Target: acylphosphatase, from Bacteria.

Target sequence: MKEYEIKVCGRVQGVWFRKFTKEKAKETGIKGWVKNLPDGNVLVIAQAEKTDLDTFIDYLKVGPPMARVDKIFTSENNVLSDFDNFSIKY

Starting binder sequence, a minibinder: MSAEARFAYMDMMSDLYQYKGMAEFMPLNEKFVEDMLAFLYDMRGQFIELVKNSDVSSSDIKAFEDKYNEVEAMAKEKLERVKAEERSR

The predicted pose of the binder on its target:
């Protein structure tokens, strides 16, 4: 069980990216959340086994049809948060 | 209100306008509309916390509540129409 902090850069706000992210998290068993950042990027906190996280990140690289994902930055958090679902946060 | 709180408020309002457009103009299935209503309910809970923790003006509160109620009503009506259409097929 690992926890990743993932920043998604590109045209990723206003294009249903957070809903796409939640749908893929459900499909891959990811817990955590996704939110829009003021700088125009999207931040994801994702907790799962490494193989599921790798699959999830691969989905994020594609994104929904209206999105353009230019760059993804991933780092591993040292402490596991307590999540029981995957949510969109404001 | 802080810059962080203002961004969260504007982000919520932006999502409400997007959901209004979808409910008004898009062919949506029952599952999608049910998910939209669940999302709206969760957003309202987060808005209540935003107001509790921030100095949100009464005009901004009214604007959110008016738009939220409008979108929620549209989504509920859409759900009933979609359910009726599916039963008649």
């Amino acid at each position: 069980m690992k926890e990743y902090e993932i920043k998604v850069c590109g045209r990723v706000q206003g294009v249903w990216f957070r809903k796409f992210t939640k749908e893929k998290a459900k499909e891959t068993g990811i817990k955590g959340w996704v939110k829009n950042l003021p700088d125009g990027n999207v931040l994801v906190i994702a907790q799962a086994e490494k193989t599921d996280l790798d699959t999830f990140i691969d989905y994020l690289k594609v994104g929904p049809p209206m999105a353009r994902v230019d760059k993804i930055f991933t780092s591993e958090n040292n402490v596991l948060s307590d999540f029981d679902n995957f949510s969109i946060k404001y | 209100m802080s810059a962080e709180a203002r961004f969260a408020y504007m982000d919520m309002m932006s999502d409400l306008y997007q959901y209004k457009g979808m409910a008004e103009f898009m062919p949506l299935n029952e599952k999608f509309v049910e998910d939209m209503l669940a999302f709206l309910y969760d957003m309202r809970g987060q808005f209540i916390e935003l107001v509790k923790n921030s100095d949100v003006s009464s005009s901004d509160i009214k604007a959110f509540e008016d738009k939220y109620n409008e979108v929620e009503a549209m989504a509920k009506e859409k759900l009933e129409r979609v359910k009726a259409e599916e039963r008649s097929r």

Nothing described here has been made or tested in a laboratory; the structures and the effects on binding are all computed predictions.

## Trial 1: D11T + E34K

What happens when D11, on the binder's helix 1, becomes threonine while E34, on helix 2, becomes lysine?

D11T + E34K is predicted to bind more tightly than the starting design, so the pair is carried forward as the new parent sequence. That is surprising from the contacts. D11 forms a salt bridge with the target's R18, hydrogen-bonds to N36 and lies against N36 and Y90; T11 keeps only the contact with Y90. Neither E34 nor K34 has a steady partner on the target, though the neighboring binder residue D35 now sits near the target's E23, a like charge. The contacts do not explain the gain, and the two replacements cannot be credited separately.

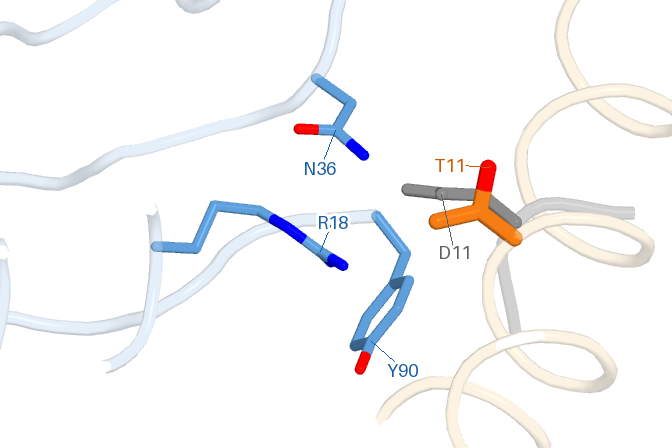
Close-up of D11T, with the old side chain in gray, the new one in orange and target residues R18, N36 and Y90 in blue. These views use one predicted model apiece and draw its polar contacts as dashes; the text follows the consensus of the predictions, so the two can differ.

## Trial 2: E4D + A8F + D42I

Can the parent sequence take three replacements at once: E4D and A8F on helix 1, and D42I on helix 2?

The triple replacement is predicted to weaken binding greatly, and the parent sequence stays as it was. Before the change, A8 rests against the target's Y90, while E4 and D42 only graze K35 and I88. Afterward the model no longer places the binder reliably, so there are no new contacts to trust. Phenylalanine is much larger than alanine, and crowding beside Y90 is a plausible cause, but the trial does not separate A8F from the other two.

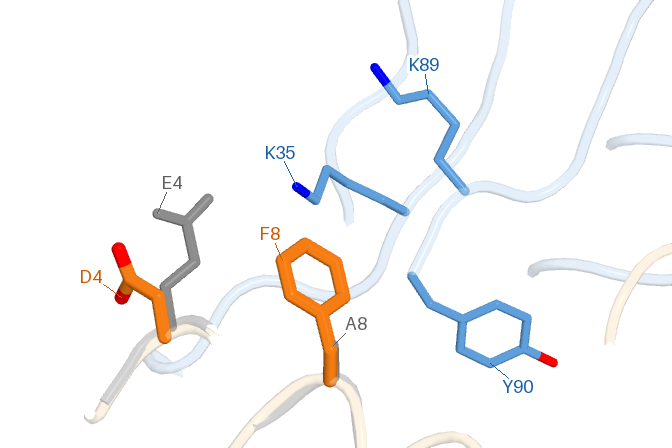
Close-up of A8F and E4D, laid onto the earlier design's pose, with target residues K35, K89 and Y90.

## Trial 3: F7Y

Phenylalanine and tyrosine differ by a single hydroxyl group. Does that matter at position 7, on helix 1?

It matters a great deal: F7Y is predicted to bind far more weakly, and F7 is kept. F7 lies against the target's N36, L37 and P38. Y7 still touches L37 and P38 and even gains a hydrogen bond to the backbone of L37, but it loses N36. The likely inference is that a polar hydroxyl is unwelcome in this largely nonpolar contact, and that the added hydrogen bond does not make up for it.

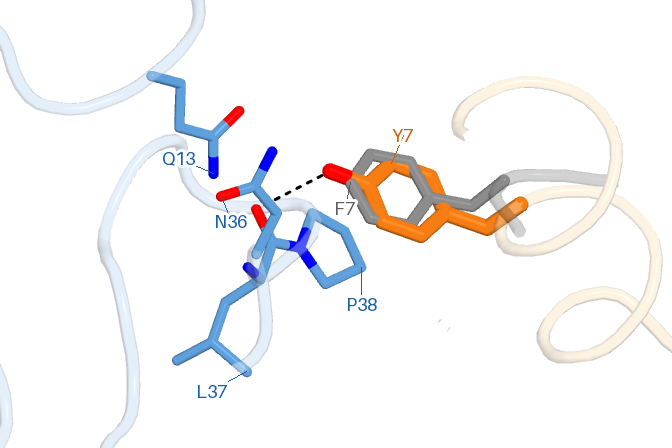
Close-up of F7Y, with target residues Q13, N36, L37 and P38.

## Trial 4: D15W

What if the acidic D15, on helix 1, gives way to a large aromatic side chain?

D15W is predicted to weaken binding greatly, so the parent sequence does not change. D15 does several jobs at once: it forms a salt bridge with the target's R18, hydrogen-bonds to Y90 and lies against that same tyrosine. With W15 the binder has no dependable predicted placement. Tryptophan carries no charge, so it cannot replace the salt bridge to R18, which probably accounts for at least part of the loss.

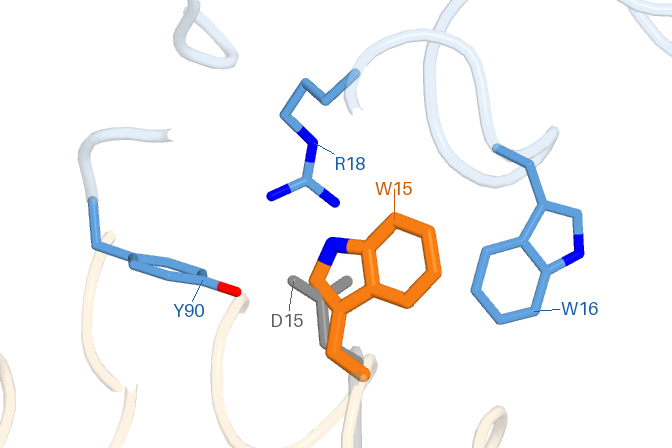
Close-up of D15W, laid onto the earlier design's pose, with target residues W16, R18 and Y90.

## Trial 5: M22L

Is methionine needed at position 22, near the end of helix 1, or will leucine serve?

Leucine serves about equally well: M22L is predicted to leave binding essentially unchanged, and the parent sequence is retained. M22 rests against the target's W16, and L22 does the same. Both side chains are nonpolar and similar in size, which probably explains why the exchange makes so little difference.

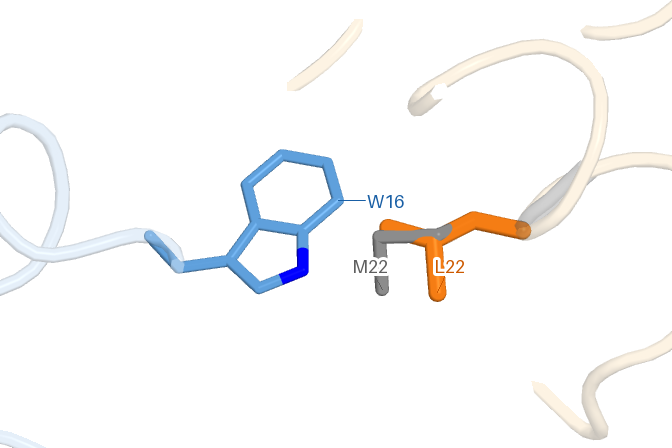
Close-up of M22L, with target residue W16.

## Trial 6: T11P

Position 11 now holds threonine. Could proline stand there instead?

With T11P, the binder is predicted to bind far more weakly, and T11 remains. T11 touches the target's Y90, whereas the proline variant is not placed with any confidence. Proline lacks the backbone N–H that a helix normally uses for hydrogen bonding, so a disturbed helix 1 is the likely reason, more than the loss of one side-chain contact.

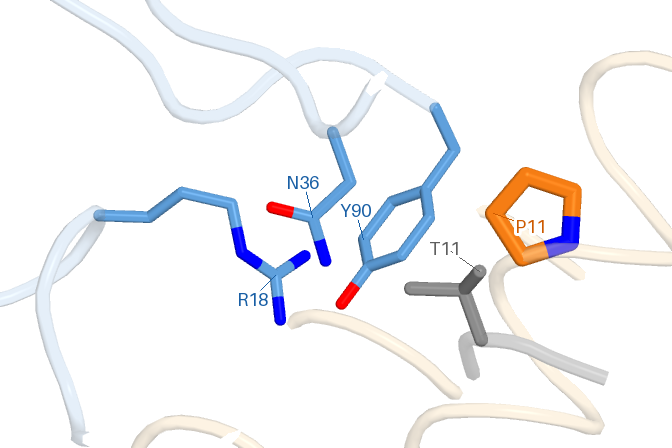
Close-up of T11P, with target residues R18, N36 and Y90.

## Trial 7: F7L + Y19M

Two aromatic residues on helix 1 are exchanged for flexible nonpolar ones. Is general greasiness enough?

Apparently not: F7L + Y19M is predicted to weaken binding greatly, and the parent sequence stands. L7 keeps P38 but loses the target's N36 and L37. M19 still lies against W16, as Y19 does. Elsewhere, the binder's Q18 gains contact with G14 and its F39 gains contact with W16, without rescuing the design. The smaller leucine probably covers less of the surface that F7 covers, although the share due to Y19M remains unknown.

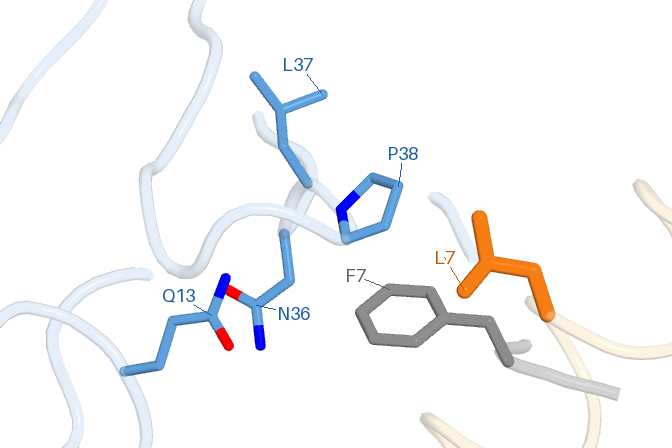
Close-up of F7L, with target residues Q13, N36, L37 and P38.

## Trial 8: A8L + Q18R

How does helix 1 respond when A8 becomes leucine and Q18 becomes arginine?

The result is predicted to bind far more weakly, and neither replacement is kept. In the parent sequence, A8 sits against the target's Y90, while Q18 lies against W16 and hydrogen-bonds to the backbone of G14. In the variant, the predicted placement is too uncertain to give contacts for either new residue. Leucine's extra bulk beside Y90 may be part of the trouble, but the pair cannot show which replacement does the damage.

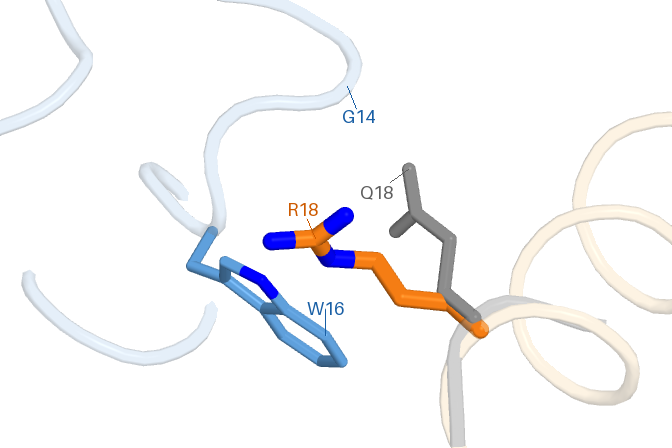
Close-up of Q18R, laid onto the earlier design's pose, with target residues G14 and W16.

## Trial 9: Y19S + Q46N

Both of these replacements shorten a side chain, Y19S on helix 1 and Q46N on helix 2. Is the reach needed?

Y19S + Q46N is predicted to weaken binding greatly, leaving the parent sequence in place. Y19 rests against the target's W16, but S19 hardly reaches it. Q46 hydrogen-bonds to the backbone of I88 and Y90; N46 merely lies against Y90. The rest of the interface shifts too: Q18 gains G14, and F32 and M36 gain W16, while D15 and F39 lose their packing against Y90 and F32 loses K19. The shorter side chains probably fail to span the same distances, with the blame shared in unknown proportion.

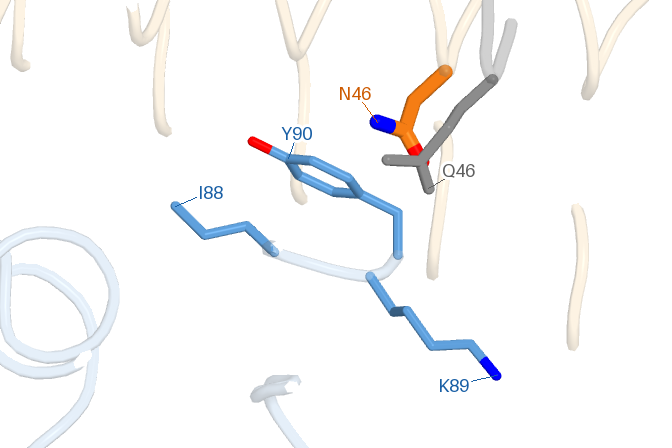
Close-up of Q46N, with target residues I88, K89 and Y90.

## Trial 10: F39D

On helix 2, F39 is nonpolar and aromatic. What does a small acid do in its place?

F39D is predicted to strengthen binding, and it joins the parent sequence. F39 lies against the target's I88 and Y90. D39 gives up both contacts and forms salt bridges with K19 and K22 instead. Since this is a single replacement, the gain belongs to it, and the pairing of opposite charges is the likely reason.

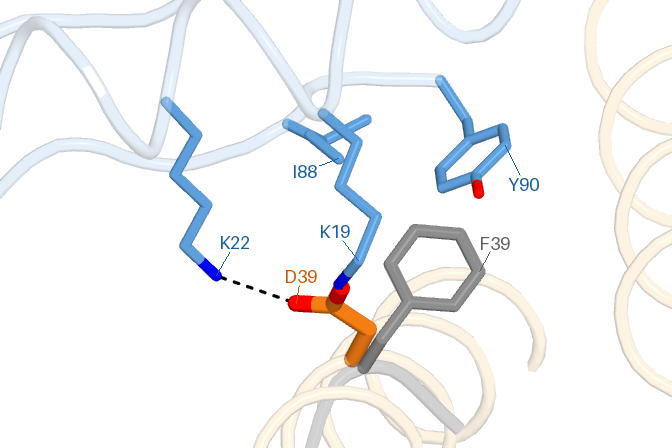
Close-up of F39D, with target residues K19, K22, I88 and Y90.

## Trial 11: F7L + Q46Y

Leucine returns at position 7, this time alongside tyrosine at position 46. Does the new company help?

No: F7L + Q46Y is predicted to bind far more weakly, and the parent sequence is unchanged. L7 holds on to the target's L37 and P38 but loses N36. Y46 lies against K89 and Y90, yet the hydrogen bonds from Q46 to the backbone of I88 and Y90 are gone. Leucine's smaller size again offers a plausible partial reason, though the two effects are not separated.

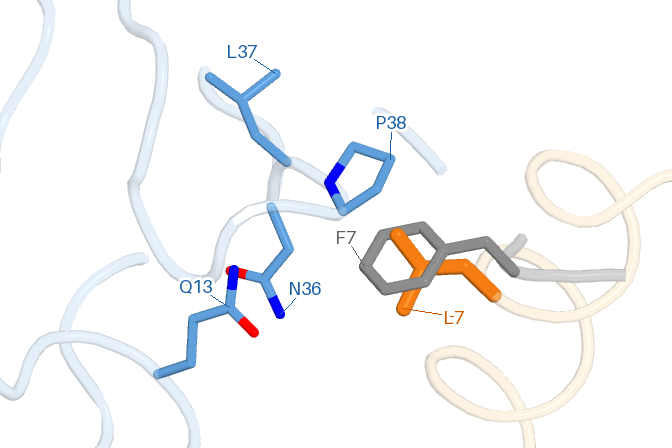
Close-up of F7L, with target residues Q13, N36, L37 and P38.

## Trial 12: D15W

The parent sequence now carries D39. Does that change the answer for tryptophan at position 15?

It does not: D15W is again predicted to weaken binding greatly, and D15 stays. The salt bridge to the target's R18 and the hydrogen bond and packing at Y90 are at stake as before, and the variant once more lacks a trustworthy placement. The loss of negative charge opposite R18 remains the simplest inference.

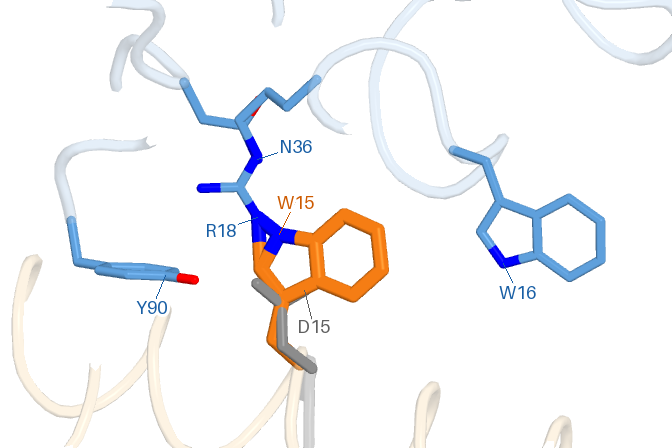
Close-up of D15W, with target residues W16, R18, N36 and Y90.

## Trial 13: D15V + F32Q

If tryptophan is too large at position 15, might the smaller valine fit, with F32Q made on helix 2 as well?

D15V + F32Q is predicted to bind far more weakly, so the parent sequence is kept. V15 comes only marginally near the target's R18 and Y90, replacing a salt bridge, a hydrogen bond and packing. F32 has just a slight contact with K19, and Q32 has no steady one. Valine, like tryptophan, cannot pair with R18's charge, which is the likelier source of the loss, though F32Q is not ruled out.

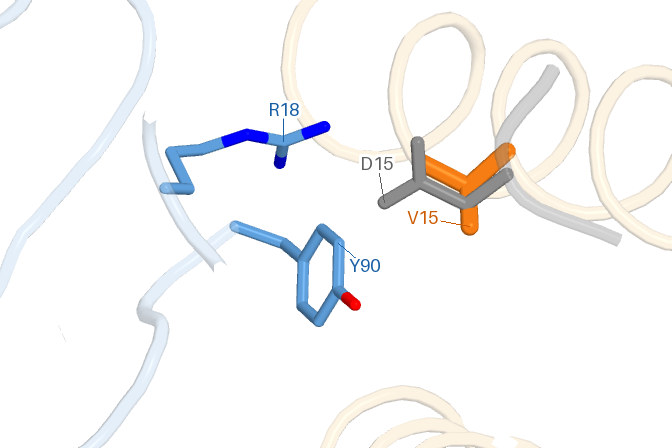
Close-up of D15V, with target residues R18 and Y90.

## Trial 14: E4K

Near the start of helix 1, E4 becomes lysine. Does reversing the charge matter here?

E4K is predicted to bind about as well as the parent sequence, which is left as it is. E4 only grazes the target's K35, and K4 finds no steady contact. With so little interaction to lose, a small effect is unsurprising.

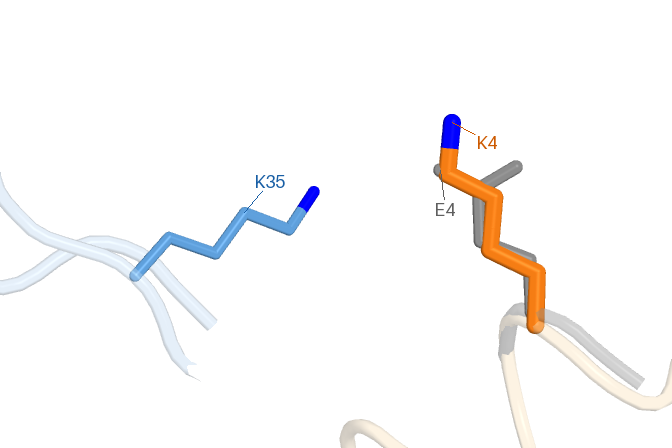
Close-up of E4K, with target residue K35.

## Trial 15: D35S + A38E + D42N

Three positions on helix 2 change together. What is the net effect of D35S, A38E and D42N?

Together they are predicted to strengthen binding, and all three enter the parent sequence. D35 lies at the margin of K26, and S35 at the margin of K22. A38 has no steady partner, but E38 forms salt bridges with the target's K22 and K26. D42 only brushes I88, whereas N42 hydrogen-bonds to its backbone. The new negative charge among lysines is a likely contributor, but the gain belongs to the group.

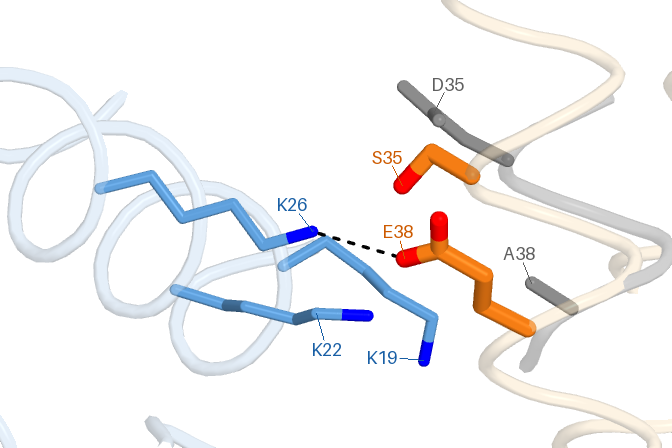
Close-up of D35S and A38E, with target residues K19, K22 and K26.

## Trial 16: F7V

Valine is nonpolar, like phenylalanine, but much smaller. Is it enough at position 7?

F7V is predicted to weaken binding greatly, and F7 is retained. The contacts with the target's N36, L37 and P38 all disappear, and V7 has no steady contact of its own. Here the replacement stands alone, so the loss can be assigned to it; valine is probably too small to fill phenylalanine's place.

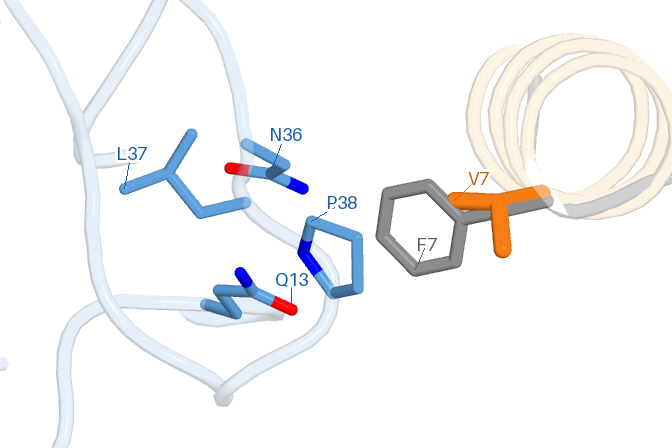
Close-up of F7V, with target residues Q13, N36, L37 and P38.

## Trial 17: K52A

What is lost when K52, on helix 2, is trimmed to alanine?

Very little: K52A is predicted to leave binding about the same, and the parent sequence continues unchanged. Neither K52 nor A52 has a steady contact with the target, which fits the flat result.

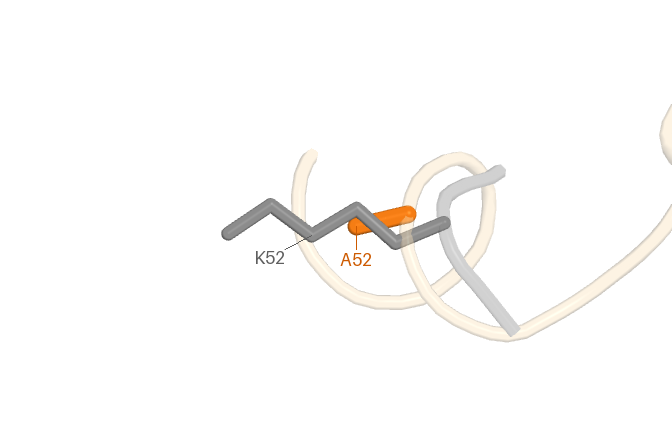
Close-up of K52A, with no target residue close enough to be drawn.

## Trial 18: S14A

S14 lies on helix 1, right beside the important D15. Is it equally sensitive?

S14A is predicted to make no real difference, and S14 is kept. Despite its neighbor, S14 has no steady contact with the target, and neither does A14. Being adjacent in sequence does not mean sharing a role at the interface.

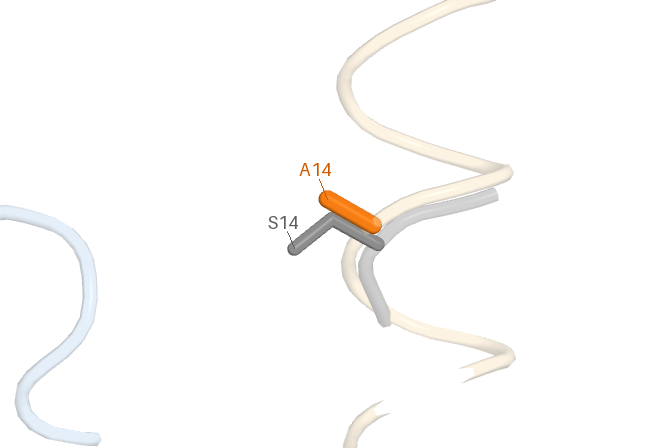
Close-up of S14A, with no target residue close enough to be drawn.

## Trial 19: M43Y

On helix 2, M43 becomes tyrosine, which adds both an aromatic ring and a hydroxyl. Is that an improvement?

M43Y is predicted to bind far more weakly, and M43 stays. Yet Y43 keeps the packing against the target's Y90 and adds a hydrogen bond to it. The listed contacts do not explain the loss; they show only that an extra hydrogen bond is no guarantee of tighter predicted binding.

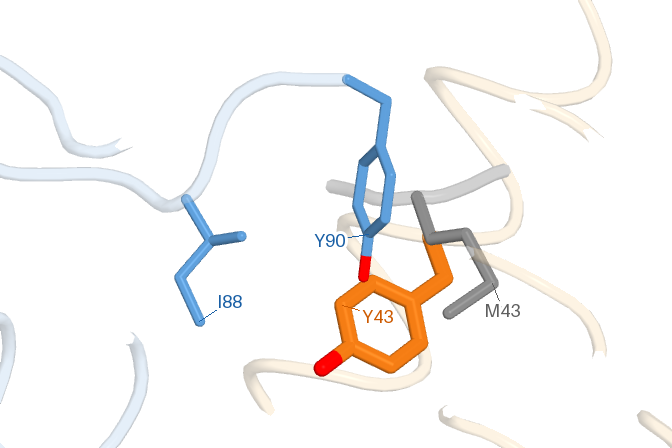
Close-up of M43Y, with target residues I88 and Y90.

## The design that results

The best design is the parent sequence left by trial 15. It carries D11T + E34K, F39D and D35S + A38E + D42N, and is predicted to bind far more tightly than the starting design.

Final binder sequence: MSAEARFAYMTMMSDLYQYKGMAEFMPLNEKFVKSMLEDLYNMRGQFIELVKNSDVSSSDIKAFEDKYNEVEAMAKEKLERVKAEERSR

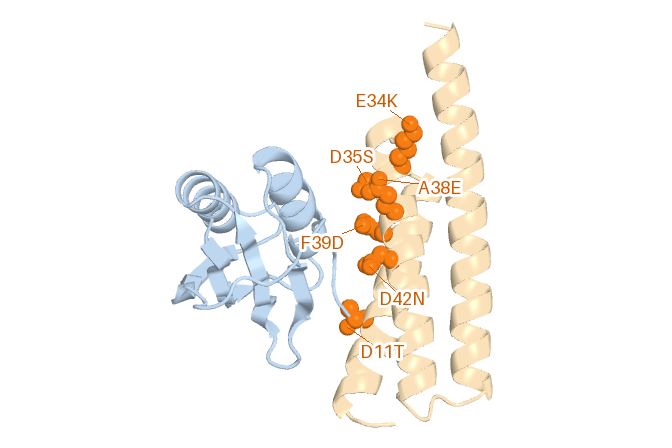
The whole final complex, with the target in pale blue, the binder in pale orange and the side chains that differ from the start as orange spheres.

## What this target wants from a binder

The predictions favor a nonpolar aromatic side chain at binder position 7, against the target's N36, L37 and P38. Phenylalanine outperforms tyrosine and valine in single replacements, and leucine fails in both of its pairings. Position 15 calls for an acid that can pair with R18 and also meet Y90: tryptophan fails alone, and valine fails alongside F32Q.

Around Y90, the predictions favor methionine at position 43 and probably a small residue at position 8, though the larger ones there were tried only in combinations. Q46, which hydrogen-bonds to the backbone of I88 and Y90, also looks worth keeping, with the same reservation. W16 accepts methionine or leucine at position 22; Y19 and Q18 meet it too, but their own importance is not isolated.

Helix 2 faces the lysines K19, K22 and K26, and acids suit it. D39 has clear support as a single replacement, while E38 has support only as part of a group, as does N42 with its hydrogen bond to I88.

The things to avoid are proline at position 11 within helix 1, loss of the negative charge at position 15, and trading F7 for something smaller or more polar. Positions 4, 14 and 52 tolerate the single replacements tried, so they offer freedom but little predicted gain.